# A nanobody against a CS domain-containing protein

How do you grip a surface where greasy side chains lie among charged ones? Covering a hydrocarbon can pay, but taking a charge away from water has a cost. That was the problem posed by this CS domain-containing protein from Cladocopium goreaui, whose site mixed valine, leucine and aromatic rings with glutamate and lysine.

The target sequence, possibly a single domain: MRTEVFVPITDDVQAKDVTVDIRRSHLSVRVKDQLPLEGQLWKDIRADESGWLIDKEANQRCIIVTLIKRDAGRL

The starting nanobody: QVQLVESGGSLVQPGGSLRLSCAASGRASSISSMGWFRQAPGKEREFVAAIVLSVGFTNYADSAKGRFTLSRDNTKNTVYLQMNSLKPDDTAVYYCAAILGPVIVRDEEFYDYWGQGTQVTVSS

Co-folded model of the target and the binder:
Amino acid sequence: MRTEVFVPITDDVQAKDVTVDIRRSHLSVRVKDQLPLEGQLWKDIRADESGWLIDKEANQRCIIVTLIKRDAGRL
Amino acid sequence: QVQLVESGGSLVQPGGSLRLSCAASGRASSISSMGWFRQAPGKEREFVAAIVLSVGFTNYADSAKGRFTLSRDNTKNTVYLQMNSLKPDDTAVYYCAAILGPVIVRDEEFYDYWGQGTQVTVSS
């Protein structure tokens, strides 16, 4: 019950340049003065189990946000 | 607004190849990422691949890695999914999807625009 968001960044972007706001129904990612992702989530997130880091994915430096989705119960 | 139109779905034999296209129209310049999802009969829709149009960064589901290649033509607002070494398990309706932000998300719930789908059938 998890998903990942990949935000490609240039090599000069450091963690101090990044603000990630993960809430129950909201996600935003800010890089310096830009806001590549802002939005209401359609499903609830376990914000206390979600997080982010900077790493490489497919040889591309990214902010990688891991979102842990809450169980919806029966489908 | 943005319209996405898929094409290229067909019946192919196992081991064959197929190229899907998705053209964006309308306010297509506002789209920063495009991708493909698929839904097989009786299964949930699943992520296949997506690309950040400005930089060409791509991400693939494990089931697609090594066999599928996603590419773009920004002058036509079009992305292409080249599918090689097709297997019966690849049989599905393939949907094009898009996000305004320059990000890749594997969860379909983050995609604002969707095409109608194109059927791919891999059968002997």

All structures and changes in binding were computed, and none was checked by measurement. Residues are numbered sequentially along each chain, not by an antibody scheme.

At the outset, the binder's CDR2 lay against target Pro8, while CDR3 ran along the strand from Thr3 to Val7 and reached Trp42. Each candidate was built from the best design so far, the parent, and compared with it.

## G101F

The first swap, G101F in CDR3, scored far above the start. Glycine had only grazed target Pro36, whereas phenylalanine lay against Leu37 and Glu38. The ring probably covered surface that glycine had left bare, outweighing the loss of CDR2's contacts with target Phe6. This became the parent.

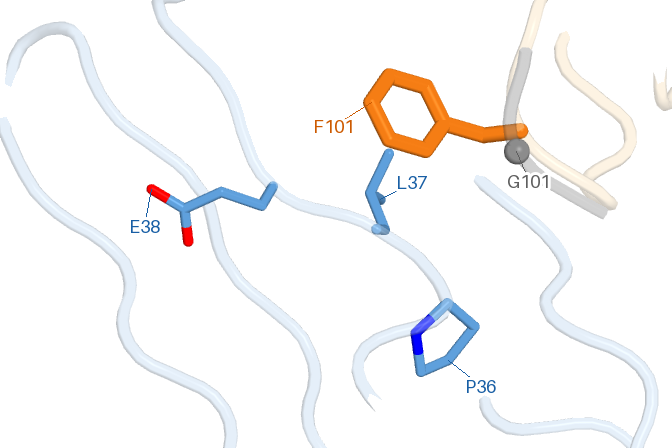
G101F beside target Pro36, Leu37 and Glu38, with the old side chain gray, the new one orange and target residues blue. Only one of the repeated predictions is pictured each time, with dashes for its possible hydrogen bonds; the text counts only contacts that most of the models share.

## T58N

T58N in CDR2 scored level with the parent and was dropped. Threonine and asparagine both merely brushed target Ala58, so little seemed to be at stake.

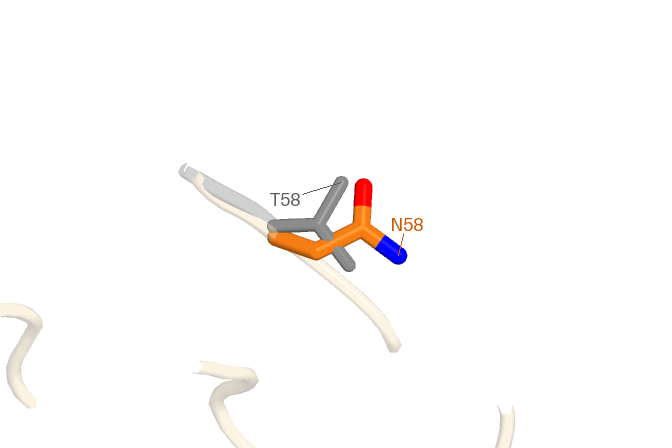
T58N, with no target residue close enough to draw.

## F57T+T58L

With F57T+T58L, predicted binding was essentially unchanged, and the parent stayed. Binder Phe57 had touched target Pro8, Glu57, Gln60 and Cys62. Threonine kept Pro8 and Gln60, hydrogen-bonding to the latter, while Leu58 remained marginal. Binder Arg106 also gained a salt bridge to target Glu57, so polar contacts may have offset the lost packing.

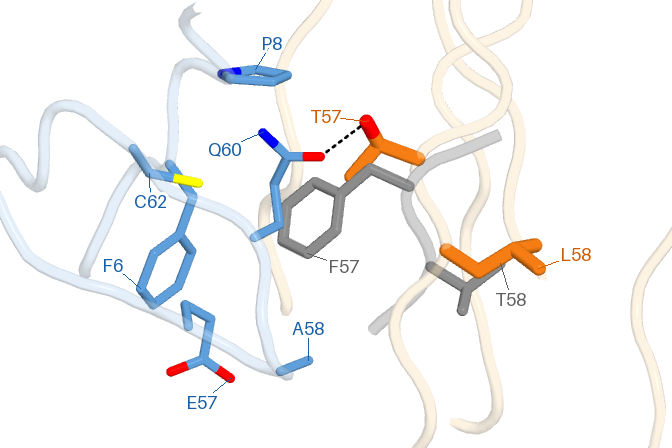
F57T+T58L near target Pro8, Glu57, Ala58, Gln60 and Cys62.

## E109D

E109D in CDR3 also scored about even and was not kept. Glutamate had contacted target Trp42 and formed salt bridges with Lys43 and Lys69. The shorter aspartate retained only the Lys69 bridge, suggesting that the other contacts added little net benefit.

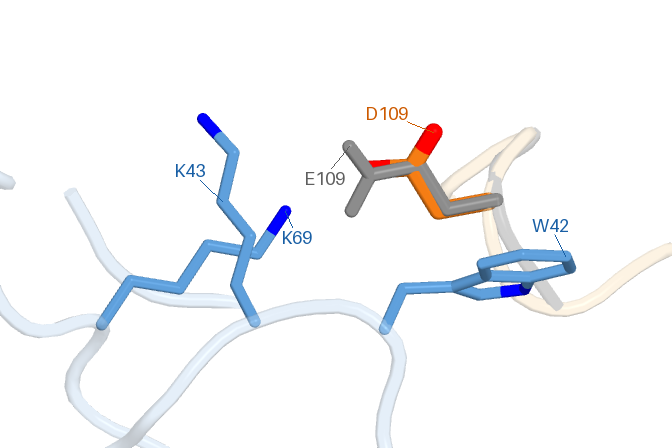
E109D with target Trp42, Lys43 and Lys69.

## S30R+F101G

S30R+F101G scored far below the parent and could not be placed reliably on the target. Ser30 in CDR1 had made no steady contact, while Phe101 had covered target Leu37 and Glu38. Undoing the earlier gain was the likely cause, although the arginine was never tested alone.

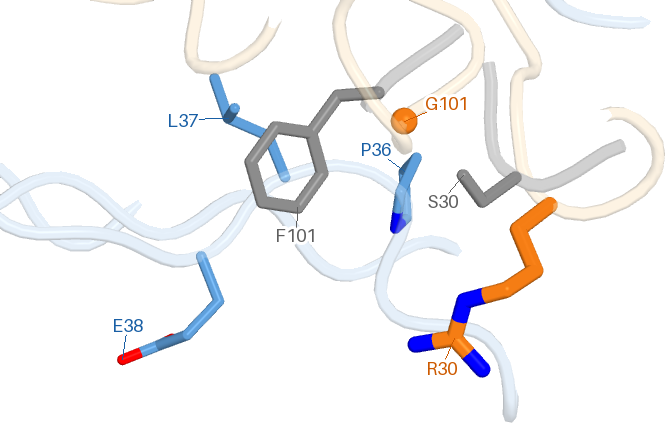
S30R+F101G, with target Pro36, Leu37 and Glu38.

## V55R+D107S+E109S+F110L

The combination V55R+D107S+E109S+F110L was predicted to weaken binding greatly. Arg55 rested on target Pro8 and Ser107 hydrogen-bonded to Thr3, but the salt bridges to Lys43 and Lys69 vanished with the two acids. Leu110 kept target Leu41 and lost Val5. Lost charge pairing and reduced hydrophobic cover could both have contributed.

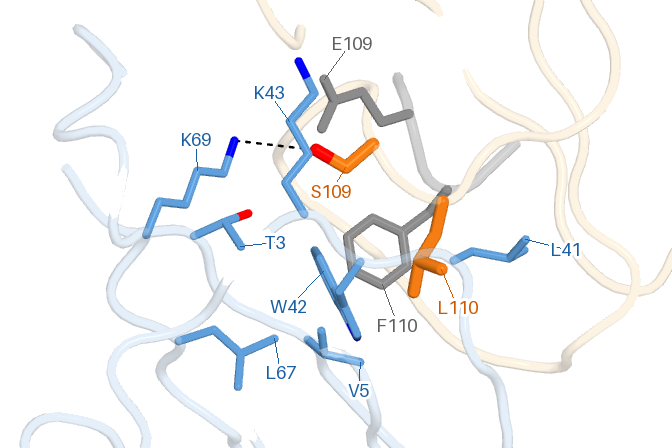
The E109S and F110L swaps near target Val5, Leu41, Trp42, Lys43 and Lys69.

## F101E+P102Y+V105F+D107T

F101E+P102Y+V105F+D107T fell far below the parent, with no dependable binding geometry. These CDR3 swaps put an acid near target Glu38, replaced the proline resting on Pro36, added bulk beside Val5 and removed a partner of Lys69. Any of these might have upset the fit.

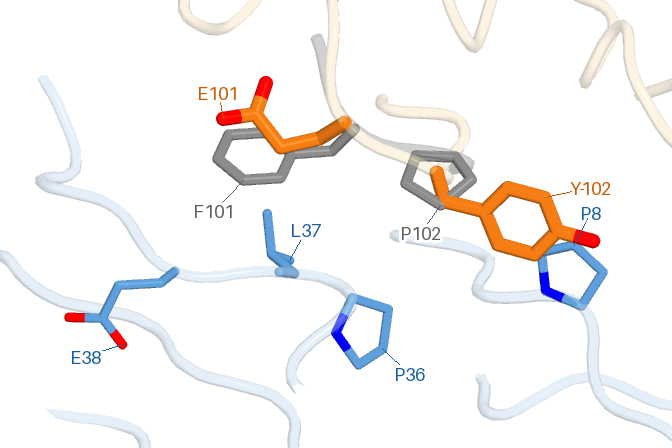
The F101E and P102Y swaps near target Pro8, Pro36, Leu37 and Glu38.

## V55I

For V55I in CDR2, the score hardly moved. Isoleucine met target Pro8 more fully than valine had, but binder Glu109 lost its backbone hydrogen bond to Trp42. With no net gain, the parent stood.

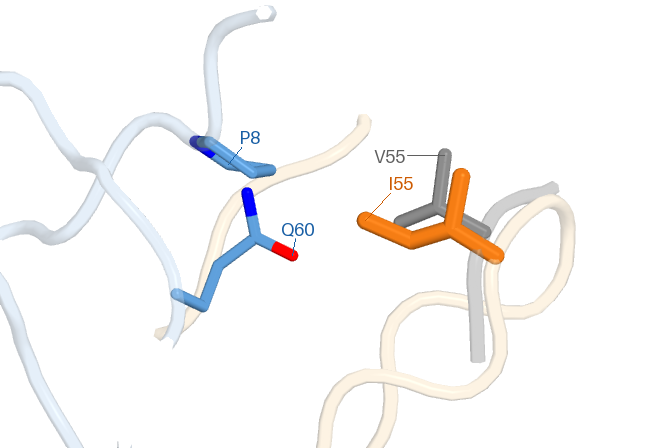
V55I beside target Pro8 and Gln60.

## V52L

V52L, also in CDR2, was predicted to weaken binding sharply. Valine had sat against target Pro8, and with leucine the position of the whole binder became uncertain. Both side chains are hydrophobic, so the trouble was probably size or shape.

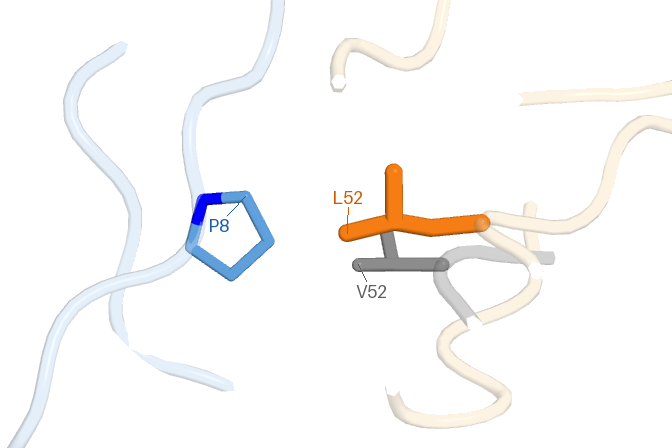
V52L next to target Pro8.

## V103I+V105T+D107E+E109G

The CDR3 candidate V103I+V105T+D107E+E109G scored above the parent and replaced it. Ile103 held target Val5 and Leu37 but left Val7, Thr105 stayed lightly against the strand, and Glu107 preserved the Lys69 salt bridge. Gly109 gave up its predecessor's salt bridges, while binder Phe101 gained contact with Pro36. The loop may have settled more comfortably, but no single swap could be credited.

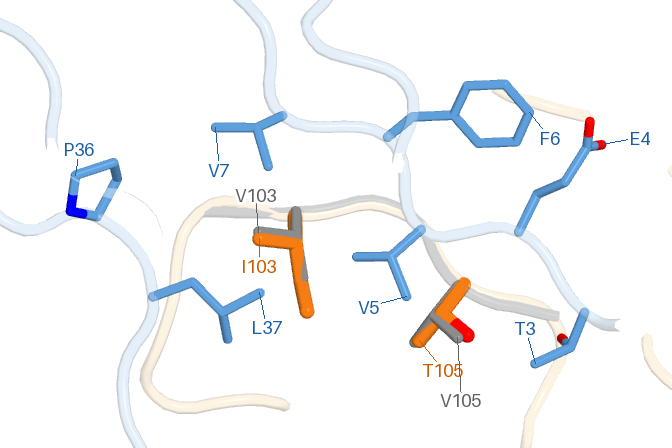
The V103I and V105T swaps along target Thr3 to Val7, with Pro36 and Leu37.

## S32G+L100R

S32G+L100R was predicted to strengthen binding and became the parent. Position 32 in CDR1 made no steady contact before or after. In CDR3, Leu100 had made none either, and arginine just reached target Glu38. Charge attraction was plausible, but so faint a contact did not establish which swap helped.

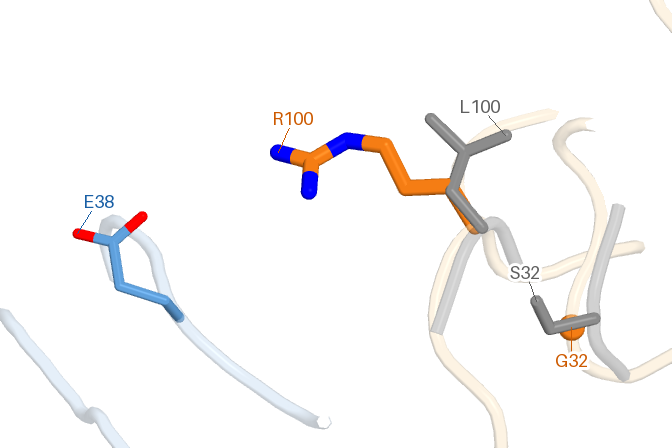
S32G+L100R, with target Glu38.

## I103L+I104T+T105V+F110H

I103L+I104T+T105V+F110H scored far below this new parent. Leu103 added target Val7, and Val105 remained peripheral. Thr104 kept the backbone hydrogen bond to target Phe6 but lost the packing against it. Where Phe110 had met Val5, Leu41, Trp42 and Leu67, histidine met only Trp42, and binder Phe101 also lost Pro36 and Glu38. Together, these changes suggested a costly loss of hydrophobic contact.

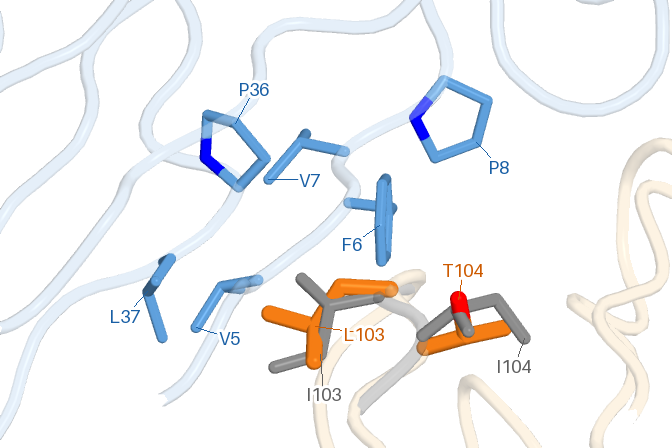
The I103L and I104T swaps near target Val5, Phe6, Val7 and Leu37.

## T105K

On its own, T105K was predicted to weaken binding severely, and no trustworthy complex emerged. Threonine had only skimmed target Thr3, Glu4 and Val5. A long, charged lysine may not have fitted where compact valine and threonine had, so light contact was no promise of free space.

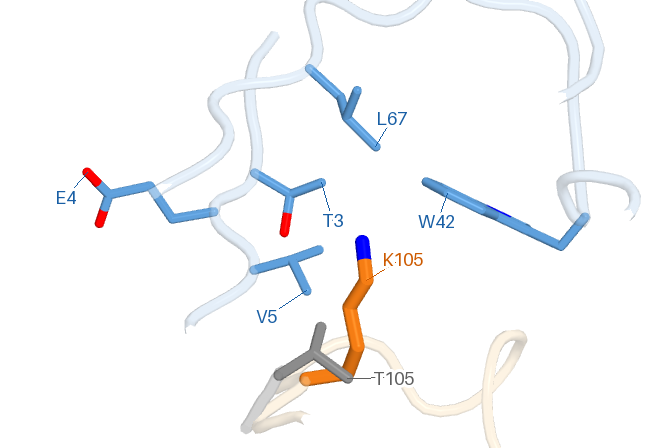
T105K laid onto the parent's pose, near target Thr3, Glu4, Val5, Trp42 and Leu67.

## F101D+I104Y+G109E+F110S

F101D+I104Y+G109E+F110S landed far below the parent, again without a credible placement. It removed the rings that had covered target Leu37 and Leu41, enlarged the residue against Phe6 and restored an acid near Trp42. Losing both rings was a reasonable explanation, though the effects could not be separated.

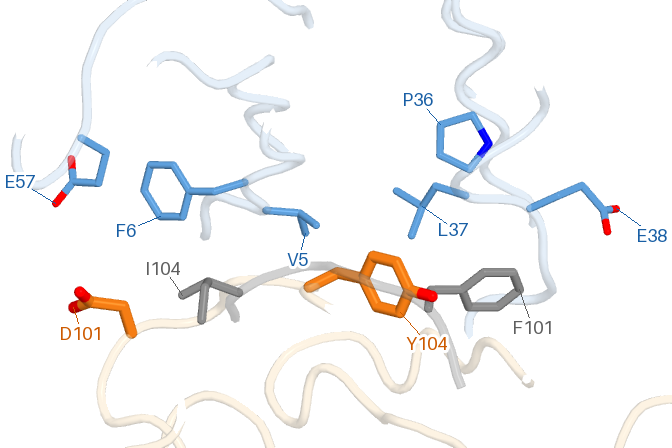
The F101D and I104Y swaps near target Phe6, Pro36, Leu37 and Glu38.

## V52Y

V52Y scored far below the parent. Tyrosine still touched target Pro8, but binder Val55 lost that contact and Phe101 lost Pro36. New contacts from Thr105 to target Glu4 and Val5 evidently did not compensate. As with leucine, extra bulk here seemed to disturb the binder's seating.

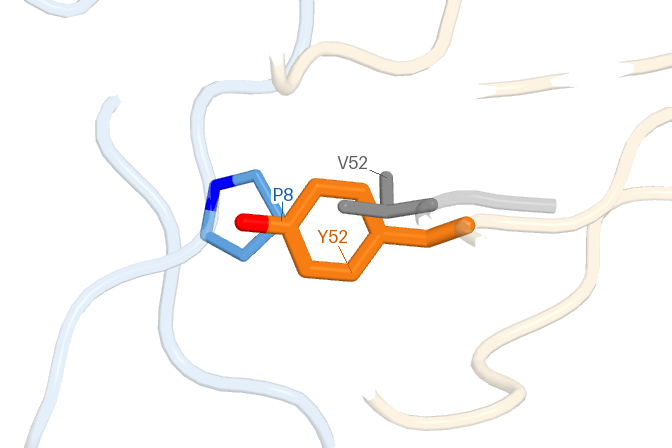
V52Y against target Pro8.

## V52I+F101W+I103L+T105Q

For V52I+F101W+I103L+T105Q, the prediction was much weaker binding, with the arrangement left unresolved. The swaps altered residues facing target Pro8, Leu37 and Val5. Positions 52 and 105 had each tolerated enlargement poorly, which made them suspects without proving the case.

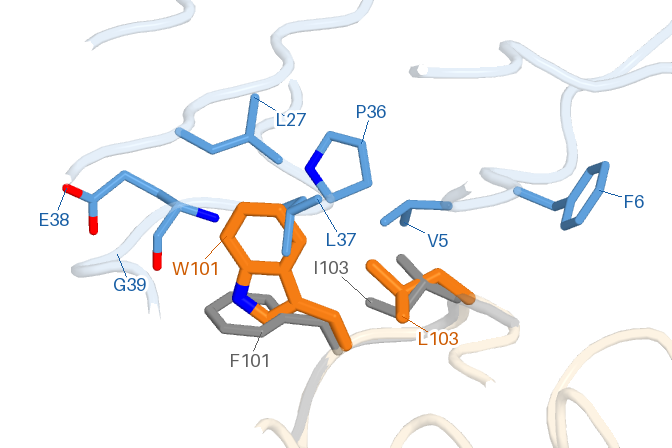
The F101W and I103L swaps laid onto the parent's pose, near target Val5, Pro36, Leu37 and Glu38.

## F101W

F101W alone scored on a par with the parent and was not adopted. Tryptophan covered target Pro36, Leu37 and Glu38 just as phenylalanine had. Either ring apparently served, so tryptophan by itself did not account for the previous candidate's drop.

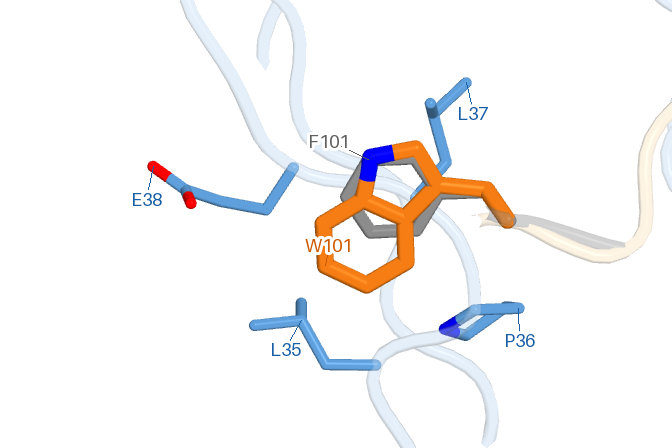
F101W beside target Leu35, Pro36, Leu37 and Glu38.

## G109L

G109L was predicted to weaken binding. Glycine had scarcely met target Trp42. Leucine pressed against Trp42 and Lys43, while binder Glu107 lost its own contact with the tryptophan. Leucine may have displaced a more useful neighbor or cost the loop some backbone freedom.

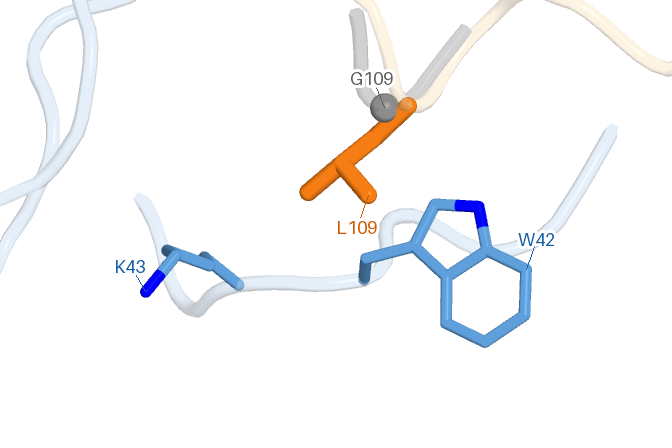
G109L with target Trp42 and Lys43.

## The resulting design

The best design carried S32G+L100R+G101F+V103I+V105T+D107E+E109G. It scored far above the start, and its interface was predicted with confidence.

Its sequence: QVQLVESGGSLVQPGGSLRLSCAASGRASSIGSMGWFRQAPGKEREFVAAIVLSVGFTNYADSAKGRFTLSRDNTKNTVYLQMNSLKPDDTAVYYCAAIRFPIITREEGFYDYWGQGTQVTVSS

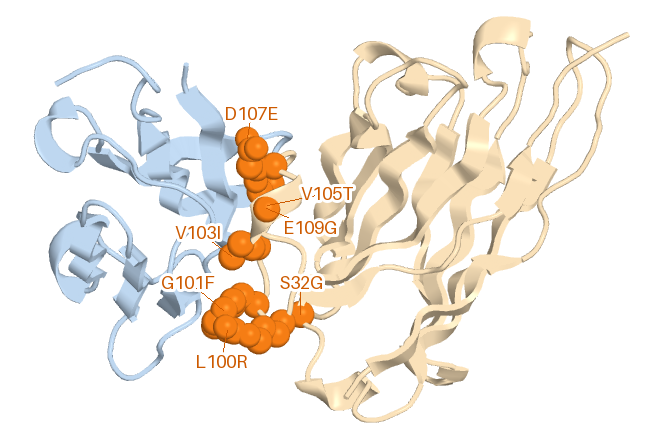
The final complex, with the target pale blue, the binder pale orange and the changed side chains as orange spheres.

So what did this target want? The predictions favored a CDR3 that hydrogen-bonded to the backbone of target Phe6 and covered the surrounding hydrophobic surface. The clearest preference was for an aromatic ring at binder position 101, over target Pro36, Leu37 and Glu38. Binder Pro102, Ile103 and Ile104 continued the cover across Pro36, Val5 and Phe6, and Phe110 lay among Val5, Leu41, Trp42 and Leu67. Every improved design kept an acid at 107 for target Lys69, and the best had Arg100 near Glu38, although neither contribution was isolated.

Elsewhere, the predictions favored restraint: valine at binder position 52 against target Pro8, valine or threonine at 105, and glycine over leucine at 109. Binder positions 55, 57 and 58 were more forgiving. The changes to avoid were added bulk at 52 or 105 and, judging from combined swaps, small or polar replacements for the rings at 101 and 110.